# Designing an antibody against a Roadblock/LAMTOR2 domain-containing protein

Our target was a Roadblock/LAMTOR2 domain-containing protein from a Patescibacteria bacterium.

Target sequence: MNQEAKEKKEKFQKIILSIITELIEPKKICVIVLANGRYVGIKTTEKDEEKLLKDGLFNNIKKTIVDISNKIYGKGTVTINLRGTF

Starting antibody Fv, numbered sequentially along each chain: VH: EVKLVESGGGLVKLGGSLKLSCAASGFTFSSYGMSWVRQTPEKRLELVAAITRRGRTTYYPDTVKGLFTISRDNAKNTLYLQMSRLKSEDTALYYCTRRPSITNPYVGLAYWGQGTSVTVSS VL: DIVLTQSTSSLSASLGDRVTITCRASQDIIDFLSWYQQRPDGTVKLLIYYASRLHSGVPSRFSGSGSGTDYSLTITNLEQEDIATYFCQQSIIAFHFTFGGGTKLEIK

This is the structural model for those sequences.
């Protein structure tokens, strides 16, 4: 991975982390970006995952993540998954 | 309507302490993160502190980290800024601001108070 | 920190004019850019967010444009009430926002 790709990945991870932190204030969270921004994995605690899934919040967050991925990496399909719990 | 009213500013000696308050009304206070933004005599705007809606996460720039403490009391709809070891550089107009809602994270700081003035004198 | 530069600190214009205020970021902020109006009495209003989205209640003579590192605020049909200082603000990392130095708009 070249320096530019690493910086894009780190920037995208930080943005996603800041959004989720503001919304649910997780006790523990890991955000993984792969496939040049086409895959986003999120892992948090069982209780915080429940908060994320409540009232359609995760669907709204996914729309925001897709928009940001398109701005950083260009238009494309983005997969966003919860990767289990801590 | 949304209202933010700051108080607690005034004249304070170098090295002193001061606690600012911001009374919030017209919205569900516990649904929003909050921040303090100050305007220096040179008219520059600076983030001073930010806090998440339940208060679990706080942020400070290096210039005030360890010196200022942001806190909130959601039962009283009040945001606080405890300032310690005040320096002349801390002289400013201090604004209370409401951070973006969870449904529109792109919005900037939509609501500001009128500010409370802090003057640090030697 | 991400530095925002408003290269013009003061701008003079006439009623009815079109004016453009610029803001340059030290790195790509991917449209996480807001514009604020600070009136002489110190009141601050959000005008534009996400580079180009008009905040509720803001007159349509205000508009925002740009991308990447270069952004602009345009005011058409300048009115007396538009006398103010205009600040840009980046918020790409939600808790670590910074402001430009401001552009004071005066009526000749």
């Amino acid at each position: 991975m070249n320096q530019e790709a690493k910086e894009k990945k780190e920037k995208f991870q930080k943005i996603i982390l800041s959004i989720i932190t503001e919304l649910i204030e997780p006790k523990k969270i890991c955000v993984i970006v792969l496939a040049n921004g086409r895959y986003v994995g999120i892992k948090t605690t069982e209780k915080d995952e429940e908060k994320l899934l409540k009232d359609g919040l995760f669907n709204n967050i996914k729309k925001t993540i897709v928009d940001i991925s398109n701005k950083i990496y260009g238009k494309g399909t983005v997969t966003i998954n919860l990767r289990g719990t801590f | 309507e949304v209202k933010l009213v700051e108080s607690g500013g005034g004249l304070v000696k170098l090295g002193g302490s001061l606690k600012l308050s911001c009374a919030a009304s017209g919205f569900t206070f516990s649904s929003y993160g909050m921040s303090w933004v100050r305007q220096t005599p040179e008219k520059r705007l600076e983030l001073v502190a930010a806090i998440t809606r339940r208060g679990r996460t706080t942020y400070y720039p290096d210039t005030v980290k360890g010196l200022f403490t942001i806190s909130r009391d959601n039962a009283k709809n009040t945001l606080y800024l405890q300032m310690s070891r005040l320096k002349s550089e801390d002289t400013a107009l201090y604004y209370c601001t409401r951070r973006p809602s969870i449904t529109n994270p792109y919005v900037g700081l939509a609501y500001w108070g009128q500010g409370t003035s802090v003057t640090v004198s030697s | 920190d991400i530095v925002l530069t408003q290269s013009t600190s003061s701008l003079s214009a006439s009623l009815g004019d079109r004016v453009t205020i610029t803001c340059r970021a030290s790195q790509d902020i991917i449209d996480f850019l807001s514009w604020y109006q600070q009136r002489p009495d110190g009141t601050v209003k959000l005008l534009i967010y996400y580079a180009s989205r008009l905040h509720s209640g803001v007159p349509s003579r205000f508009s925002g444009s740009g991308s990447g590192t270069d952004y602009s605020l345009t005011i058409t049909n300048l009115e007396q009430e538009d006398i103010a200082t205009y600040f840009c603000q980046q918020s790409i990392i939600a808790f670590h926002f910074t402001f430009g130095g401001g552009t004071k708009l005066e009526i000749k």

Every structure here was computed, and every statement about binding is a prediction, never a measurement.

## CDR-L3 and the heavy-chain loops

We begin with light-chain isoleucine 92 to leucine, which left predicted affinity essentially unchanged. Both side chains lay against the target's Lys11 and Ile15, so this spot seemed to accept either hydrocarbon shape. The starting design remained the incumbent, the one each mutant had to beat.

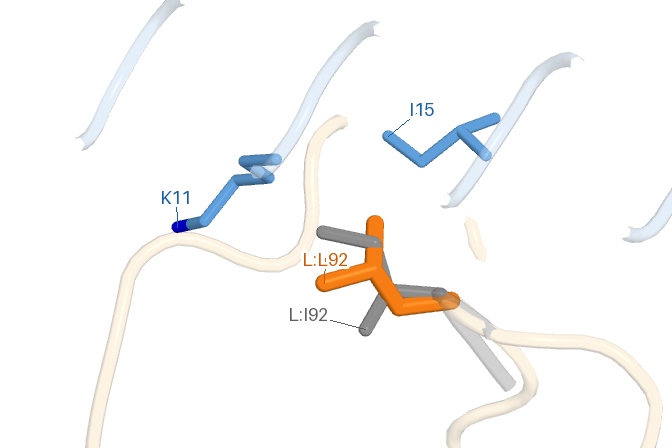
Light-chain isoleucine 92 to leucine beside target Lys11 and Ile15, with the old side chain gray, the new one orange and target residues blue. Only one of the repeated predictions is pictured each time, with dashes for its possible hydrogen bonds; a bond that most other predictions lack is treated as absent in the text.

Heavy-chain proline 105 to serine, in CDR-H3, ranked lower and was dropped. The proline had only grazed the target's Thr64, yet the serine mutant could not be placed reliably on the target. So faint a contact hardly explains that; perhaps the proline ring helped hold the loop in shape.

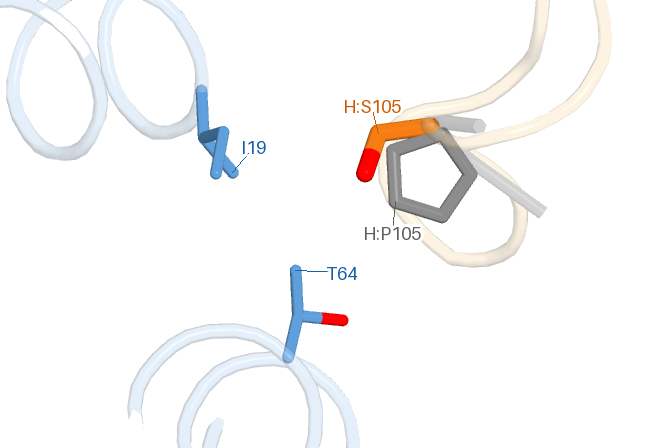
Heavy-chain proline 105 to serine, with target Ile19 and Thr64.

Changing heavy-chain arginine 56 to isoleucine, in CDR-H2, made no real difference to predicted binding. Isoleucine still touched the target's Glu25 and hydrogen-bonded to it through the antibody backbone. It gave up a bond to that glutamate's backbone, but also removed a positive charge near the target's Lys51. Those effects may have cancelled, and the incumbent stayed.

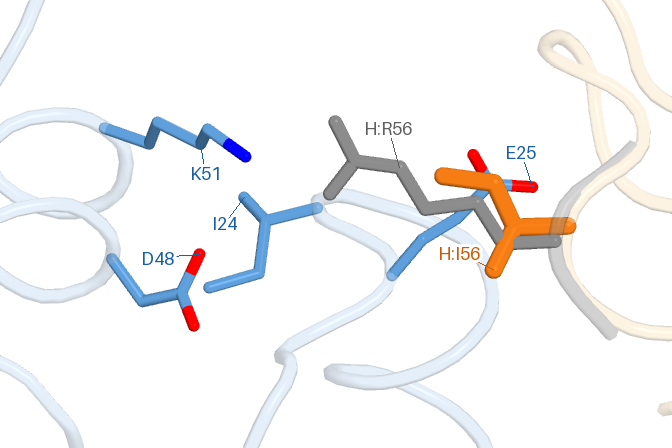
Heavy-chain arginine 56 to isoleucine, with target Ile24, Glu25, Asp48 and Lys51.

With heavy-chain arginine 99 to leucine, predicted affinity decreased sharply. This CDR-H3 arginine had formed a salt bridge with the target's Glu22, something an uncharged leucine cannot do, and the mutant yielded no trustworthy complex. The charge pair was probably an anchor, and Arg99 was retained.

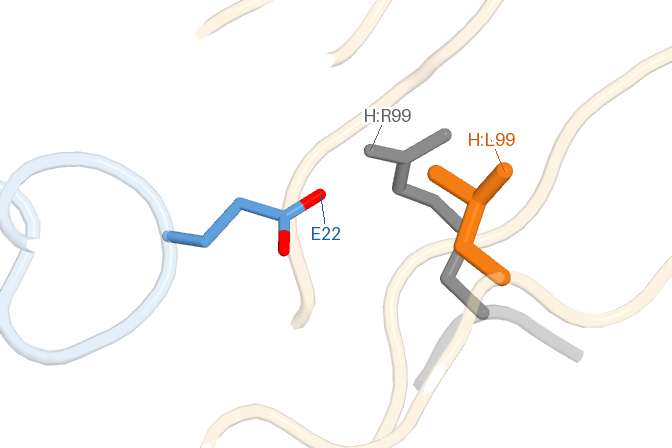
Heavy-chain arginine 99 to leucine, with target Glu22.

Back in CDR-L3, light-chain phenylalanine 95 to lysine was a predicted loss. The ring had rested against the target's Thr21 and Glu22. You might expect lysine to pair with that glutamate, but the model found no convincing arrangement for the complex. A nearby opposite charge was apparently not enough, and the incumbent held.

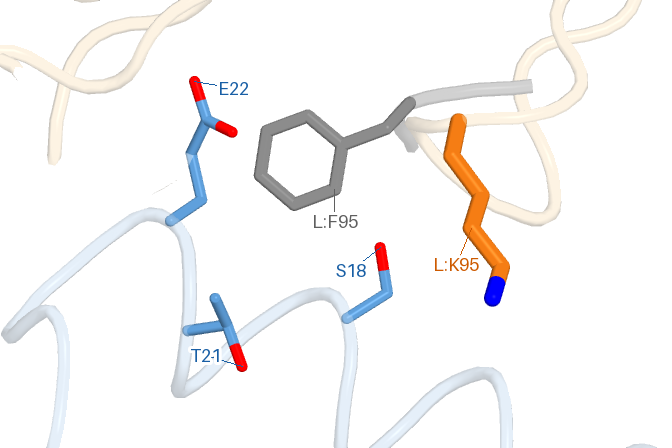
Light-chain phenylalanine 95 to lysine, with target Ser18, Thr21 and Glu22.

At the same position, light-chain phenylalanine 95 to glutamine was predicted to boost binding. In place of the ring's contacts, glutamine hydrogen-bonded to the target's Glu22 and to the backbone of its Ser18, while light-chain Ala94 settled against that serine. A neutral amide, able both to donate and to accept hydrogen bonds, seemed to suit this polar patch. This mutant became the incumbent.

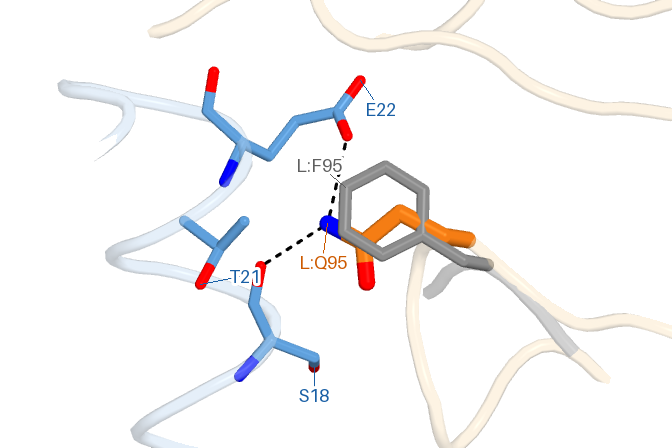
Light-chain phenylalanine 95 to glutamine, with target Ser18, Thr21 and Glu22.

Heavy-chain glycine 55 to lysine ranked about level with that new incumbent and was not adopted. The glycine backbone had hydrogen-bonded to the target's Glu25, whereas lysine found no lasting partner. Heavy-chain Thr52 shifted from the target's Glu25 to its Glu22, and heavy-chain Arg53 lost a bond to the backbone of target Leu23. CDR-H2 could apparently rearrange at little net cost.

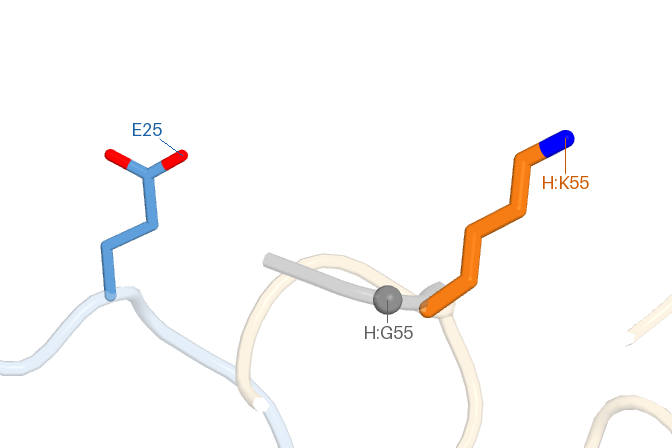
Heavy-chain glycine 55 to lysine, with target Glu25.

Light-chain isoleucine 93 to glutamine made the antibody much less likely to bind, by the model. Isoleucine had nestled against Lys14 and Ile15 on a target helix, and with glutamine there was no dependable binding geometry. The amide that helped two positions away was probably too polar for this hydrocarbon surface, so Ile93 stayed.

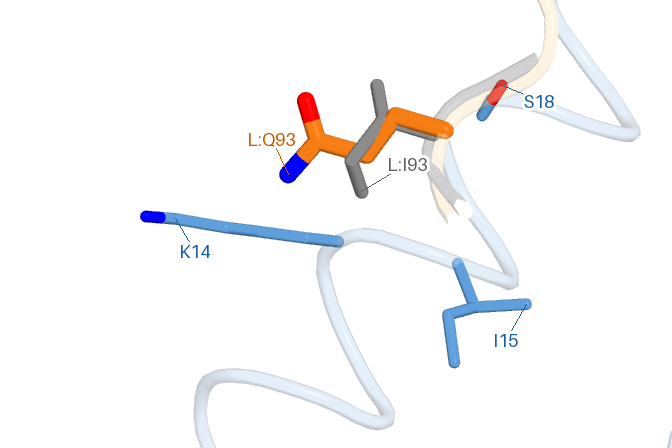
Light-chain isoleucine 93 to glutamine, with target Lys14, Ile15 and Ser18.

Predicted affinity increased with heavy-chain arginine 54 to histidine. Arginine had made a salt bridge with the target's Glu25 and a hydrogen bond to the backbone of its Ile24, but also sat close to its positive Lys51. Histidine made no persistent contact. Heavy-chain Arg56 now paired with Glu25, and heavy-chain Ile102 reached the target's Ile19 and Ile61, though heavy-chain Thr52 and Arg53 lost hydrogen bonds. Less charge repulsion or the rearrangement may have helped; the contacts leave that unsettled. His54 joined the incumbent.

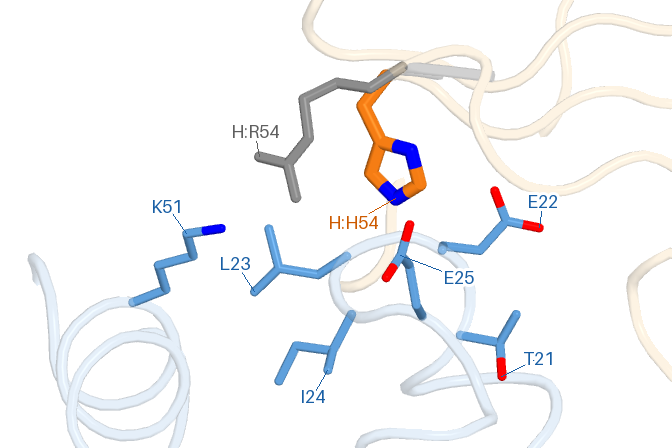
Heavy-chain arginine 54 to histidine, with target Thr21 through Glu25 and Lys51.

Light-chain isoleucine 92 to valine brought neither a predicted gain nor a loss, and was set aside. The shorter side chain still reached the target's Ile15, just as isoleucine had. Together with the leucine mutant, this suggested a position tolerant of modest changes in hydrophobic size and branching.

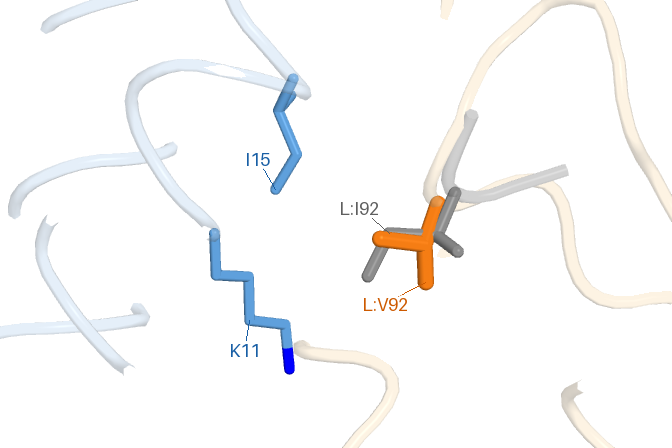
Light-chain isoleucine 92 to valine, with target Lys11 and Ile15.

Light-chain glutamine 95 to threonine was predicted to diminish binding. Threonine kept neither the hydrogen bond to the target's Glu22 nor the one to the backbone of its Ser18, and light-chain Ala94 lost its own bond to that serine. Threonine is polar too, but was presumably too short to span the gap. Gln95 was kept.

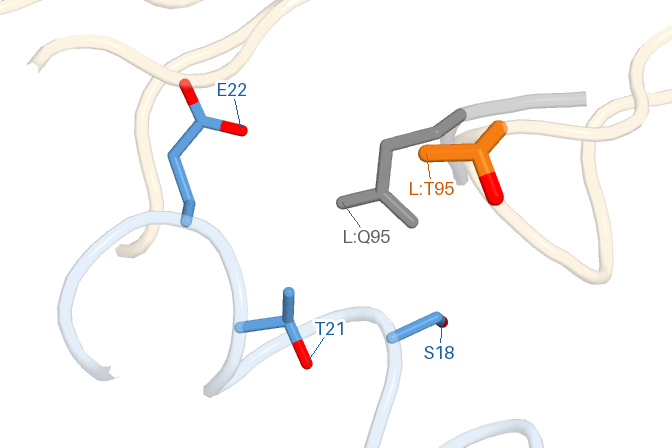
Light-chain glutamine 95 to threonine, with target Ser18, Thr21 and Glu22.

## CDR-H2 and CDR-H3

Heavy-chain threonine 52 to tyrosine ranked below the incumbent. Threonine had simply touched the target's Thr21; tyrosine added a hydrogen bond there and reached the target's Pro26. Over in CDR-H3, however, heavy-chain Thr103 and Pro105 parted from the target's Asn60 and Thr64, respectively. The bulky ring may have improved its own contacts at the expense of the wider fit, and it was not kept.

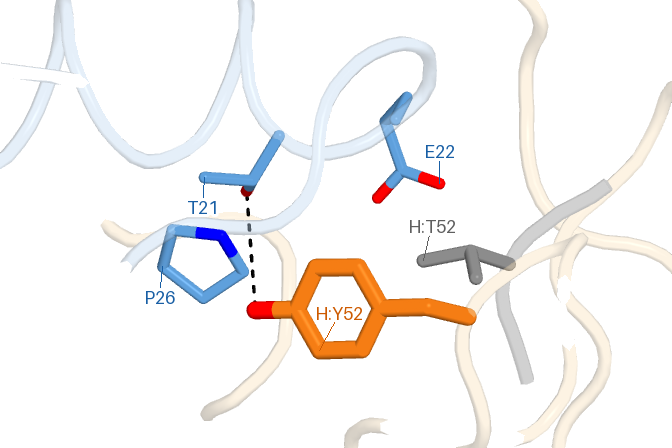
Heavy-chain threonine 52 to tyrosine, with target Thr21, Glu22 and Pro26.

For heavy-chain proline 105 to phenylalanine, the result was a predicted loss. In the incumbent, proline lay against the target's Ile19 and Thr64. Phenylalanine kept only Ile19, and the salt bridge between heavy-chain Arg56 and target Glu25 disappeared. With both a small polar residue and a large aromatic one faring worse, proline's compact, constrained shape looked like the useful feature. It stayed.

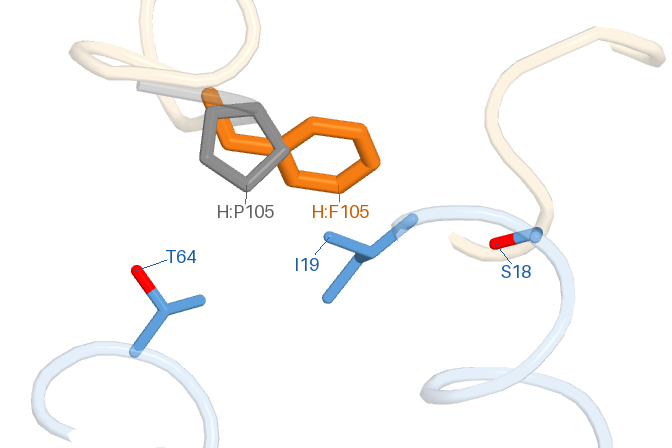
Heavy-chain proline 105 to phenylalanine, with target Ser18, Ile19 and Thr64.

Next door, heavy-chain tyrosine 106 to tryptophan decreased predicted affinity. Tyrosine had touched the target's Thr64 and Asp67 and hydrogen-bonded to the aspartate, while tryptophan retained only Thr64. The larger ring lacks tyrosine's hydroxyl and presumably could not offer its own donor in the right place. The incumbent was unchanged.

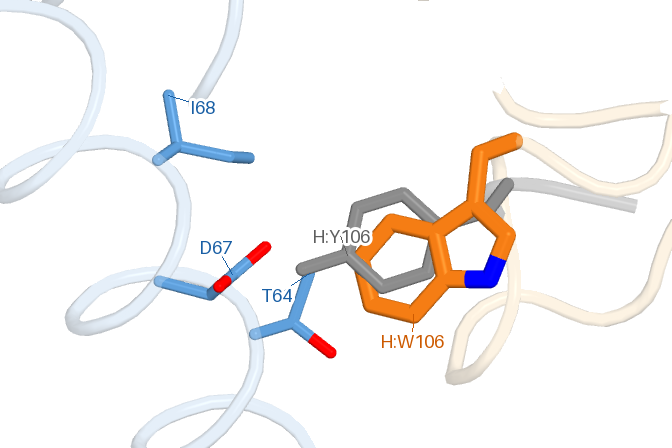
Heavy-chain tyrosine 106 to tryptophan, with target Thr64, Asp67 and Ile68.

## CDR-L1 and CDR-L3

The mutant carrying light-chain aspartate 31 to proline was less likely to bind, by the model. Proline still touched the target's Lys71, but the aspartate's salt bridge to that lysine was gone, and small additions elsewhere did not compensate. The lost charge is the simplest explanation, although proline may also have strained CDR-L1. Asp31 remained.

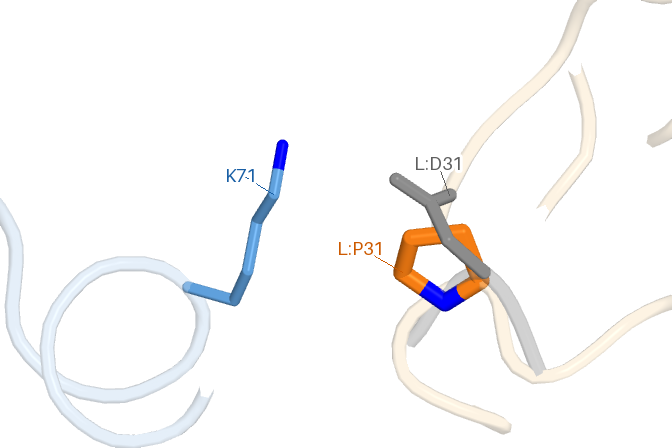
Light-chain aspartate 31 to proline, with target Lys71.

Light-chain alanine 94 to isoleucine gave a predicted gain. Alanine had offered a backbone hydrogen bond to the target's Ser18; the longer isoleucine reached the target's Ile19 and Glu22, plausibly covering hydrocarbon surface that a methyl group could not. Meanwhile, heavy-chain Thr52 and Arg53 recovered their bonds to the target's Glu25 and Leu23 backbone, respectively, and CDR-H3 shed some contacts. The benefit may therefore have been partly indirect. This mutant took over as incumbent.

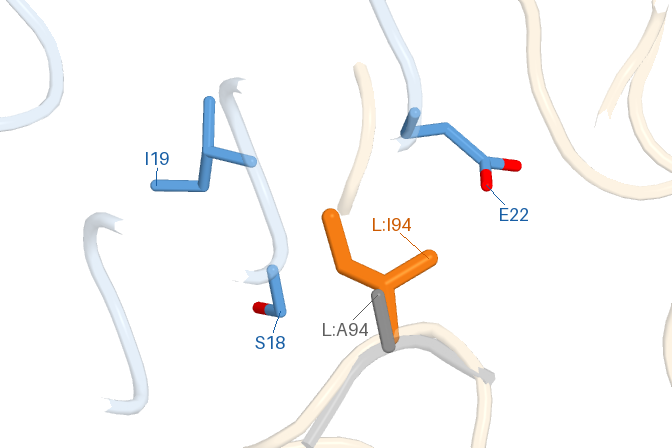
Light-chain alanine 94 to isoleucine, with target Ser18, Ile19 and Glu22.

## The heavy chain along target residues 22 to 25

Reversing an earlier substitution, heavy-chain histidine 54 to arginine left the ranking about where it was. By now, histidine was touching and hydrogen-bonding to the target's Glu25. Arginine restored the salt bridge there and the bond to the backbone of target Ile24, along with the like charge near target Lys51. Histidine stayed, but its earlier advantage seemed to depend on the rest of the design.

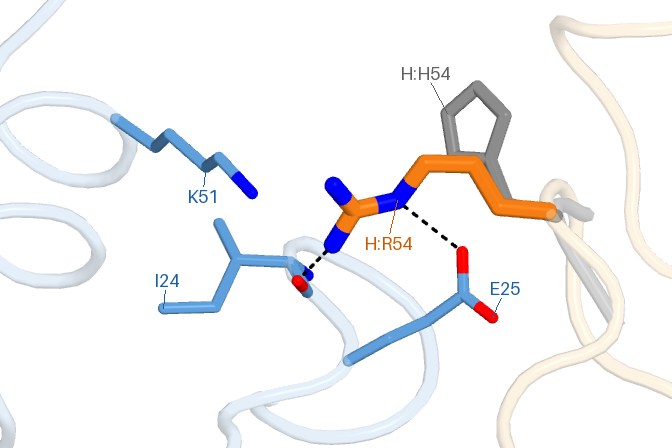
Heavy-chain histidine 54 to arginine, with target Ile24, Glu25 and Lys51.

Heavy-chain isoleucine 102 to proline ranked higher and became the incumbent. Proline preserved the contacts with the target's Glu22 and Leu23 but no longer reached its Leu57, and light-chain Tyr50 lost a hydrogen bond to target Asp67. Those contacts do not explain an improvement. One possibility is that proline stiffened CDR-H3 in a shape suited to the target.

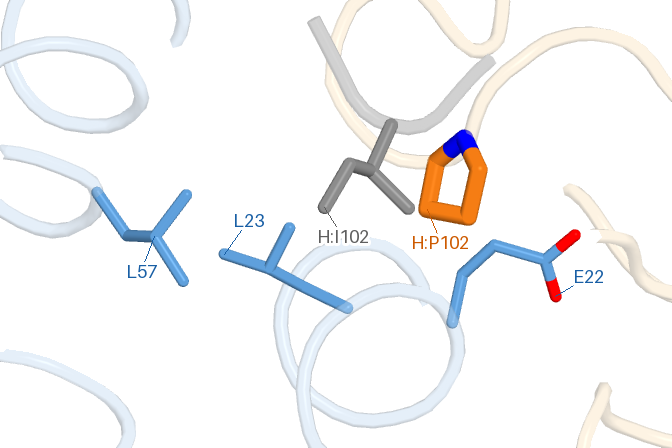
Heavy-chain isoleucine 102 to proline, with target Glu22, Leu23 and Leu57.

## The whole interface

That mutant was the best overall. It carried light-chain Ile94 and Gln95 with heavy-chain His54 and Pro102, ranked far higher than the starting antibody, and had a confidently predicted interface.

Final sequence: VH: EVKLVESGGGLVKLGGSLKLSCAASGFTFSSYGMSWVRQTPEKRLELVAAITRHGRTTYYPDTVKGLFTISRDNAKNTLYLQMSRLKSEDTALYYCTRRPSPTNPYVGLAYWGQGTSVTVSS VL: DIVLTQSTSSLSASLGDRVTITCRASQDIIDFLSWYQQRPDGTVKLLIYYASRLHSGVPSRFSGSGSGTDYSLTITNLEQEDIATYFCQQSIIIQHFTFGGGTKLEIK

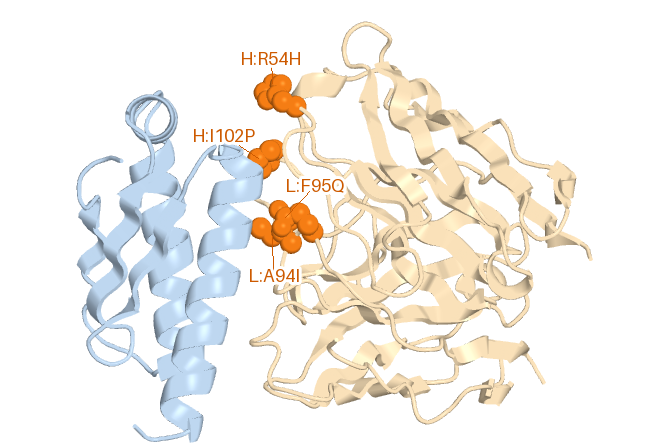
The whole final complex, with the target pale blue, the antibody pale orange and side chains that differ from the start as orange spheres.

So what did this target want? The predictions favored an antibody that met the target's Glu22 from both chains, with a salt bridge from heavy-chain Arg99 and a hydrogen bond from light-chain Gln95. Glutamine also reached the backbone of target Ser18, and it outranked phenylalanine and threonine, while lysine fell below phenylalanine. On another helix, the target's Lys71 was best served by the negative charge of light-chain Asp31.

Along the target's Lys14, Ile15 and Ile19, the predictions favored hydrophobic side chains, namely isoleucines at light-chain positions 93 and 94. Light-chain position 92 was more forgiving, accepting isoleucine, leucine or valine.

The target's Glu25 was held by CDR-H2, largely through backbone hydrogen bonds, and heavy-chain positions 54 to 56 tolerated some variation. Positive charge there, close to the target's Lys51, brought no predicted advantage. In CDR-H3, the preferences were proline at heavy-chain positions 102 and 105, possibly for loop shape, and tyrosine over tryptophan at 106, although that tyrosine ended up against target Ile19 rather than Asp67.

Finally, the predictions argued against removing the salt bridges to target Glu22 and Lys71, putting a polar amide at light-chain position 93, or introducing larger aromatic side chains at heavy-chain positions 52, 105 and 106.